Biochemist: What surface of this bacterial amidase does the 94-residue minibinder cover?

The target sequence is: MELVQAAMTQLGVEEQPRGSNDGPKVRQYLQAVGIGFPAAWCMAFVYWCAQRAADETGAVNPLLKTGGVLRQWNERPALRVSAPKPGDVFIMDFGKGLGHTGIVERVDGDKLLTIEGNTNASGGREGYAVCRRVRSAKLCKGFLRVGL

The starting binder is: NEEQIKELVEIREKVEEAQDIAMAISGYLSTGDEDLLKTLSKVLSPEFIEVIKELAKSVEAPKAEKALEKVAKMPGFGEMSAEEFKEKMREAMQ

Predicted complex (target, then binder):
């Protein structure tokens, strides 16, 4: 899975400073979706990884060039799948236009092992890093099959 | 040691899921978005869902949202019964 491998190369990347939504790598993720200022970056990270995977294989990145989690979900219905597989992108919707996303590395029953940007390893809501997390598939709005 | 590492991983997984559940409850209390309630119903009992719906209908929904921040941090939040959740929320809203 080239998408999963691209995400794995980024594990441990952090905002500089923590809490800023900024830093040299975070800016690269944001710039990949056309954002030139500090912003929430979980979807930008996923897009950046998908673009890296597409470039490595000569494929087309099917994701919308956006930092908006729910926008990606709403505007890519052809990618939606109900059951996750490794390499899929998960979507969580928390209301108020708040969403979260990441890349499914492995599926273990209802548990997803994920690689995510704009999160942390301590289980807090404040996100500053690229980390592995465990998410419940039942709590996801759905999944996008990127195919990379 | 290996057993202690396993325990820490299991505790972390429960904390992470509880945070996601709390965020979805908070979103529902704020917006009344029925899709959030549908998501919650996949992991919470019908009795728990009714408590959330009652809290969302209250004129004190903003107070319930603040109380949720406290209750969601309690040990064992993700395993609370509907009655325990209701009682902890009532106490936190006082």
């Amino acid at each position: 899975m080239e998408l999963v491998q691209a995400a794995m190369t980024q594990l441990g990347v952090e905002e500089q400073p923590r809490g800023s939504n900024d830093g040299p790598k975070v800016r690269q993720y944001l710039q990949a979706v056309g954002i030139g200022f500090p912003a929430a970056w979980c979807m930008a990270f996923v897009y950046w990884c998908a673009q890296r995977a597409a470039d490595e294989t000569g494929a087309v990145n099917p994701l919308l060039k956006t930092g908006g989690v729910l926008r990606q979900w709403n505007e890519r219905p052809a990618l939606r799948v109900s059951a996750p597989k490794p390499g899929d992108v998960f979507i969580m919707d928390f209301g108020k236009g708040l969403g979260h996303t990441g890349i499914v590395e492995r599926v273990d029953g209802d548990k997803l092992l994920t690689i995510e940007g704009n999160t942390n390893a301590s289980g807090g809501r404040e996100g500053y890093a690229v980390c592995r997390r465990v998410r419940s598939a039942k709590l996801c709005k759905g999944f996008l099959r990127v195919g990379l | 040691n290996e057993e202690q590492i396993k325990e820490l991983v299991e505790i972390r997984e429960k904390v992470e899921e509880a945070q996601d559940i709390a965020m979805a409850i908070s979103g529902y209390l704020s917006t009344g978005d029925e899709d959030l309630l549908k998501t919650l119903s996949k992991v919470l009992s019908p009795e728990f869902i009714e408590v959330i719906k009652e809290l969302a209908k209250s004129v004190e929904a903003p107070k319930a949202e603040k109380a949720l921040e406290k209750v969601a941090k309690m040990p064992g939040f993700g395993e609370m019964s509907a009655e325990e959740f209701k009682e902890k929320m009532r106490e936190a809203m006082q």

Structural biologist: A patch of strands, with neighbouring loops and a helical stretch. Every structure and outcome here is computed, not measured. Substitutions are in the binder, and the partners I name belong to the target.

Biochemist: The first trial changes glutamate 16 to aspartate and leucine 36 to methionine. Glu16 salt-bridges to Arg133 and hydrogen-bonds to Val134's backbone; Leu36 touches Phe94. How does recognition change?

Structural biologist: Predicted recognition worsens. Asp16 keeps the salt bridge but loses the hydrogen bond, perhaps through shorter reach. Met36 touches Phe94 and Gly95.

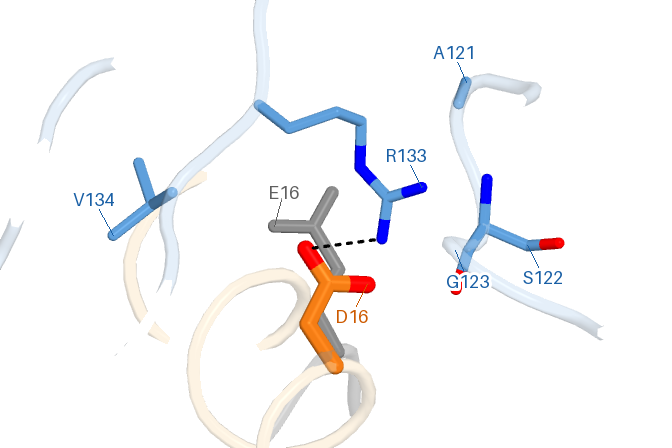
Glutamate 16 to aspartate near Arg133 and Val134, with the old side chain gray, the new orange and target residues blue. The close-ups each come from a single predicted structure, whose polar contacts are dashed; the text follows the consensus of the predictions, so the two can differ.

Biochemist: Tell me if glutamate 17 to glutamine with aspartate 20 to glutamate compromises binding. Glu17 grazes Ser136 and Leu139; Asp20 touches Met92 and Phe94 and salt-bridges to Arg135.

Structural biologist: Yes, severely, by prediction. Gln17 and Glu20 both touch Leu139, and the salt bridge survives. The longer acid may fit poorly, though neither substitution is isolated.

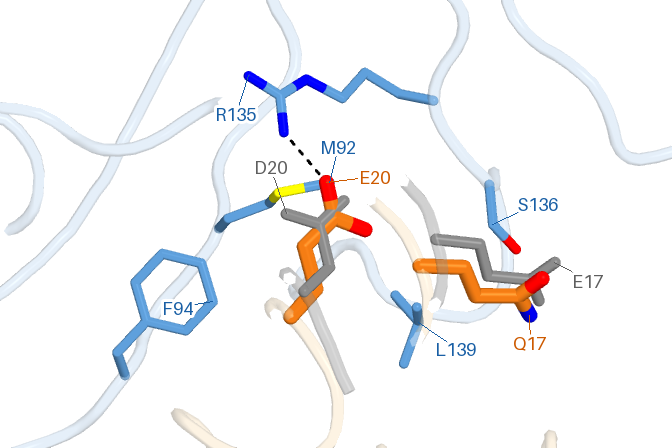
Glutamate 17 to glutamine and aspartate 20 to glutamate, with Met92, Arg135 and Leu139.

Biochemist: Lys42 lies against the target's Lys138. If I introduce lysine 42 to serine with glutamate 17 to lysine, at that glancing contact, does binding go down?

Structural biologist: Yes, predicted binding drops. Lys17 touches Ser136, and Ser42 hydrogen-bonds to Lys138's backbone. Lost packing, or added positive charge near basic target residues, could be responsible.

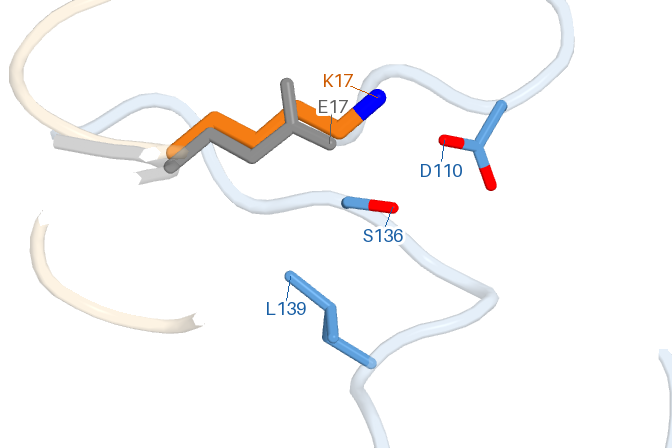
Glutamate 17 to lysine near Ser136 and Leu139.

Biochemist: How do glutamate 16 to tyrosine and aspartate 20 to lysine, replacing the partners of Arg133 and Arg135, alter recognition?

Structural biologist: Predicted recognition worsens sharply, and the binder has no reliable placement. Removing both acids and putting lysine beside arginine plausibly turns attraction into repulsion.

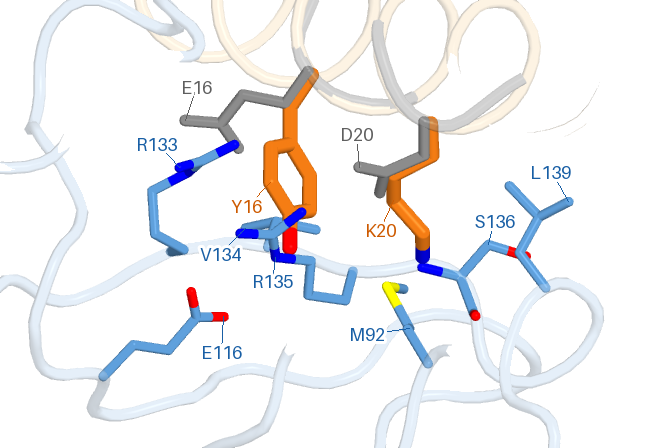
Glutamate 16 to tyrosine and aspartate 20 to lysine, overlaid on the earlier pose near Arg133 and Arg135.

Biochemist: Tell me if alanine 24 to isoleucine with phenylalanine 77 to leucine compromises binding. Ala24 just brushes Phe94; Phe77 has no lasting target contact.

Structural biologist: It doesn't; predicted binding strengthens, and this becomes the parent sequence, the basis for comparison. Ile24 nestles against Phe94 and Leu139, while Leu77 has no steady partner. Filling a hydrophobic gap is the likely reason, although the substitutions come together.

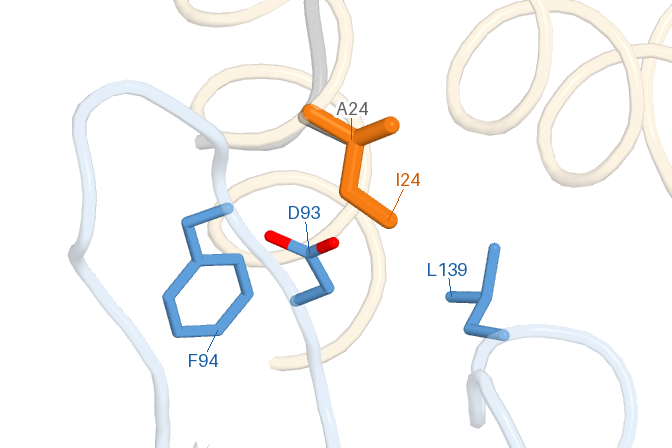
Alanine 24 to isoleucine beside Phe94 and Leu139.

Biochemist: In this parent, Glu13 touches Val134 and Leu36 touches Asp93. With glutamate 13 to leucine and leucine 36 to serine, does binding go down?

Structural biologist: Yes, it is predicted to drop. Leu13 still meets Val134, but Ser36 loses steady contact, perhaps because it is too small.

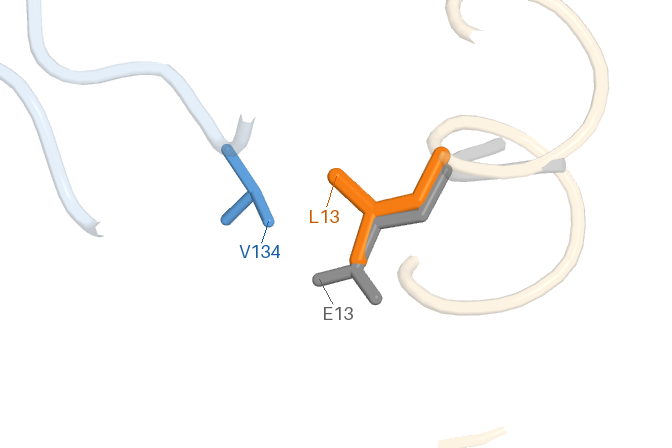
Glutamate 13 to leucine beside Val134.

Biochemist: Gln19 hydrogen-bonds to Gly123's backbone. How does glutamine 19 to arginine, with glutamate 13 to aspartate beside Val134, alter recognition?

Structural biologist: Predicted recognition is essentially unchanged, so the parent stays. Asp13 and Arg19 preserve those contacts, which may explain the tolerance.

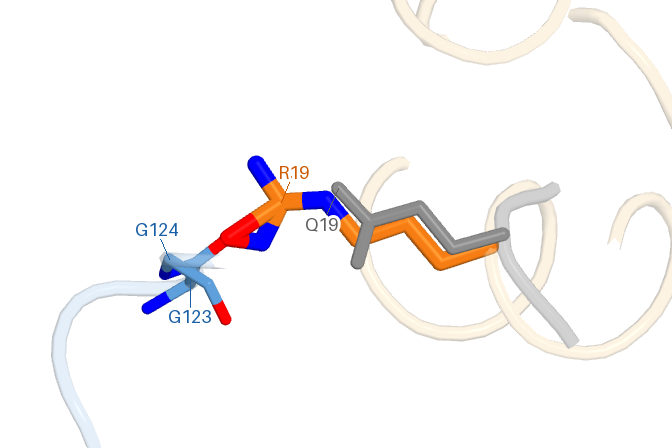
Glutamine 19 to arginine near Gly123 and Gly124.

Biochemist: Tell me if aspartate 20 to serine with leucine 36 to isoleucine compromises binding. The originals meet Met92 and Arg135, and Asp93, respectively.

Structural biologist: Yes, the predicted loss is large. Ser20 hydrogen-bonds to Arg135 without the charge pairing or Met92 contact, and Ile36 only skims the target. Both losses probably matter.

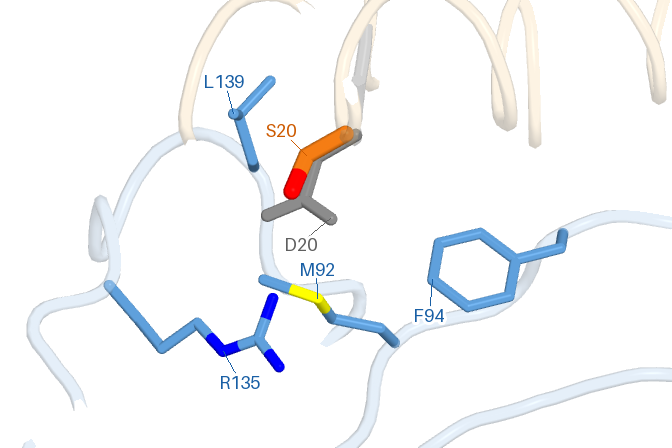
Aspartate 20 to serine near Met92 and Arg135.

Biochemist: Met23 rests on Phe94, and Asp33 sits near the like-charged Asp93. If I introduce methionine 23 to tyrosine and aspartate 33 to tyrosine, does binding go down?

Structural biologist: Yes, steeply in the prediction. Tyr23 scarcely reaches Phe94, Tyr33 finds no steady partner, and the binder shifts, losing packing against Arg133 and Val134. A rigid ring may not fit where flexible methionine does.

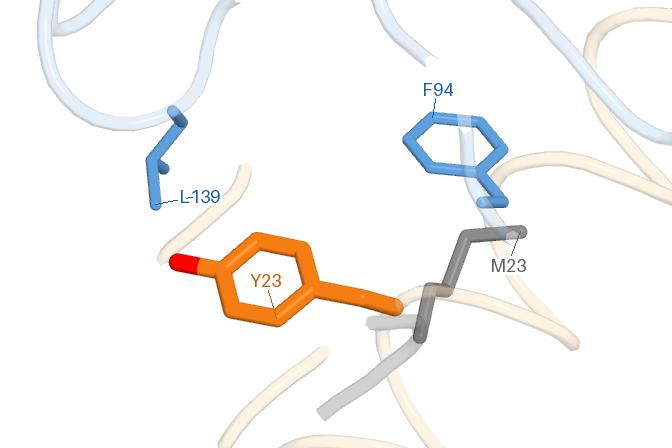
Methionine 23 to tyrosine near Phe94 and Leu139.

Biochemist: How do glutamate 13 to glycine, beside Val134, and glycine 27 to arginine alter recognition? Gly27 lightly brushes Phe94 and Gly95.

Structural biologist: Predicted recognition is about the same, and neither is kept. Arg27 hydrogen-bonds to both those backbones and touches Phe94 and Leu98. Gly13 nearly loses contact, and binder Ile21 and Ser30 lose their packing, so gains and losses may cancel.

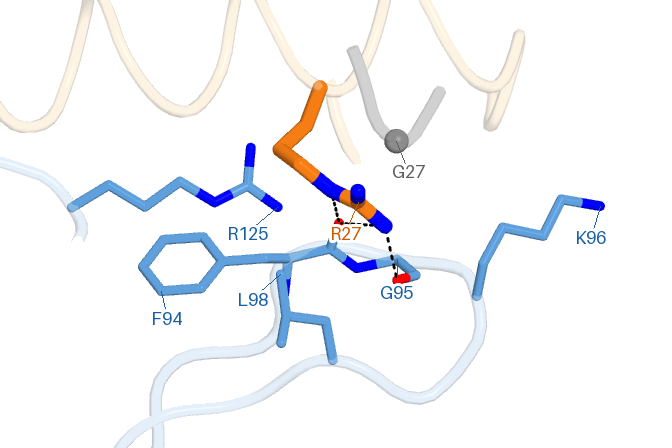
Glycine 27 to arginine near Phe94, Gly95 and Leu98.

Biochemist: Tell me if glutamate 16 to histidine with valine 43 to arginine compromises binding. Glu16 meets Gly123 and Arg133; Val43 touches Lys138 and Leu139.

Structural biologist: Yes, predicted binding suffers greatly, with no dependable arrangement of the complex. Histidine may fit poorly, or Arg43 may crowd Leu139 and repel Lys138.

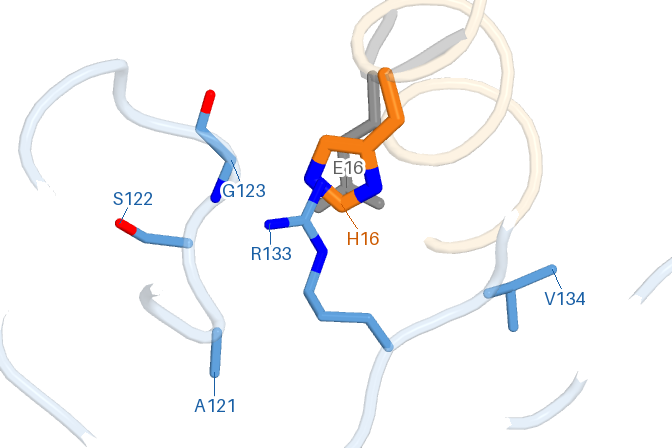
Glutamate 16 to histidine, overlaid on the earlier pose near Gly123 and Arg133.

Biochemist: Thr39 rests against Leu139. If I introduce threonine 39 to phenylalanine, with glutamate 13 to valine beside Val134, does binding go down?

Structural biologist: Yes, predicted binding falls. Val13 touches Lys111 and Val134, while Phe39 meets Lys141 instead of Leu139. The ring may be too large for threonine's spot.

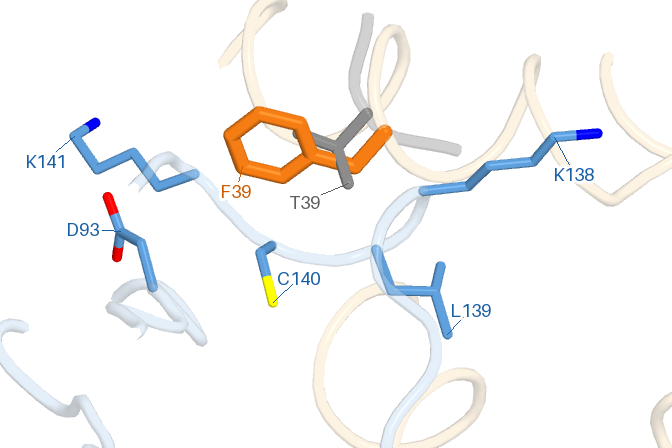
Threonine 39 to phenylalanine near Leu139 and Lys141.

Biochemist: How do glutamate 16 to glutamine and methionine 93 to leucine alter recognition? Glu16 salt-bridges to Arg133; binder Met93 has no steady partner.

Structural biologist: Predicted recognition improves, making this the parent sequence. Gln16 gives up the salt bridge, still touches Gly123 and Arg133, and hydrogen-bonds to Ala121's backbone. Its amide can donate a hydrogen bond, unlike a carboxylate, which may explain the gain. Leu93 has no lasting contact but could contribute indirectly.

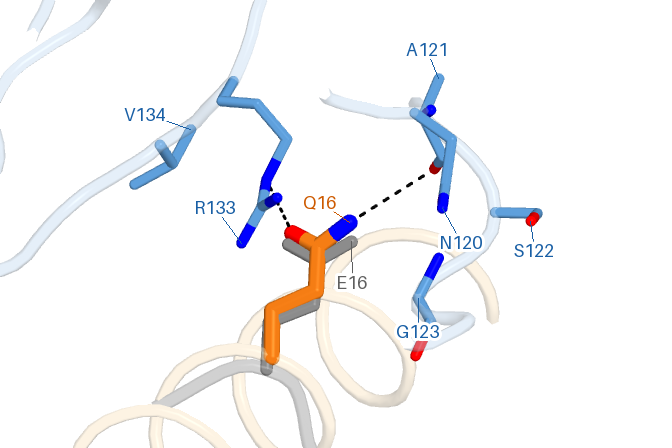
Glutamate 16 to glutamine near Ala121, Gly123 and Arg133.

Biochemist: Tell me if valine 15 to arginine with lysine 73 to glutamate compromises binding. Neither original consistently touches the target.

Structural biologist: No, predicted binding is intact but no better, so the parent stays. Arg15 has no steady partner and Glu73 only grazes Arg125, so both seem peripheral.

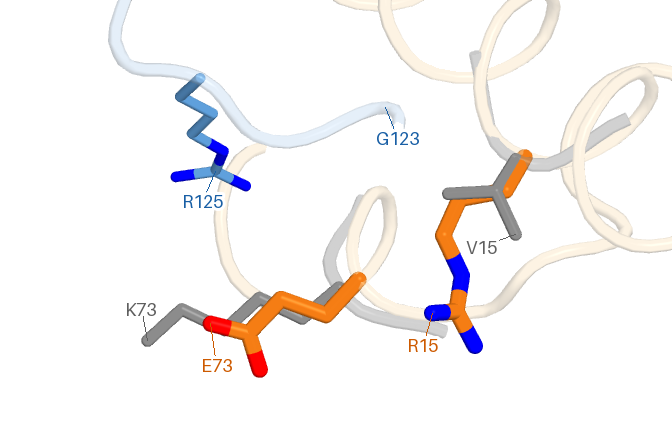
Valine 15 to arginine and lysine 73 to glutamate, with Gly123 and Arg125.

Biochemist: Ile24 touches Phe94 and Leu139, and Lys42 touches Lys138. With isoleucine 24 to valine and lysine 42 to isoleucine, does binding go down?

Structural biologist: Yes, predicted binding plunges. Ile42 still meets Lys138, but Val24 reaches only Phe94. Spanning both hydrophobic residues seems important, though Ile42 may share the blame.

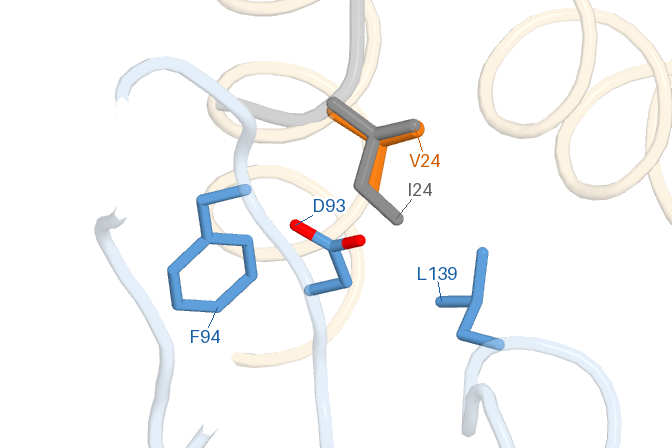
Isoleucine 24 to valine beside Phe94 and Leu139.

Biochemist: Which design comes out best?

Structural biologist: The one carrying Gln16, Ile24, Leu77 and Leu93, which has a confidently modelled interface and is predicted to be far better than the start.

Its sequence is: NEEQIKELVEIREKVQEAQDIAMIISGYLSTGDEDLLKTLSKVLSPEFIEVIKELAKSVEAPKAEKALEKVAKMPGLGEMSAEEFKEKMREALQ

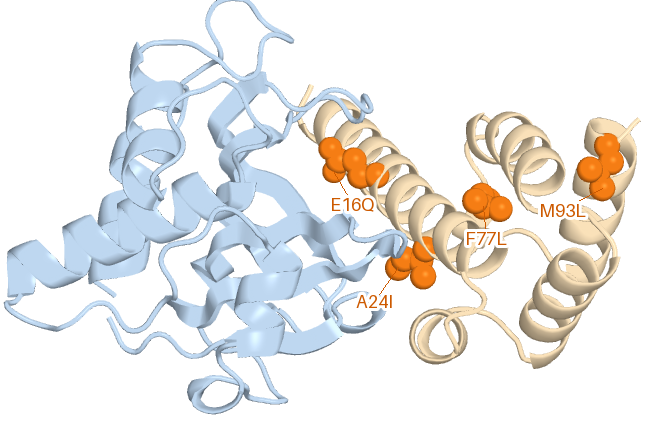
The final complex, with the target pale blue, the binder pale orange and substituted side chains as orange spheres.

Biochemist: So what does this target want from a binder?

Structural biologist: The predictions favor hydrophobic cover for its Phe94 and Leu139, from binder Ile21, Met23, Ile24 and Val43, supported by Thr39. Position 24 seems to need enough reach to touch both. Alongside, they favor aspartate at 20 facing Arg135, and glutamine at 16 reaching Ala121's backbone. Leu36 and Lys42 look worth keeping, while positions 15, 19, 27 and 73 appear more forgiving.

Since substitutions come in pairs, individual blame is uncertain. Still, the predictions argue against replacing Asp20, shortening 16 or 24, placing rings at 16, 23 or 39, and adding positive charge at 17, 20 or 43, close to the target's Arg135 and Lys138.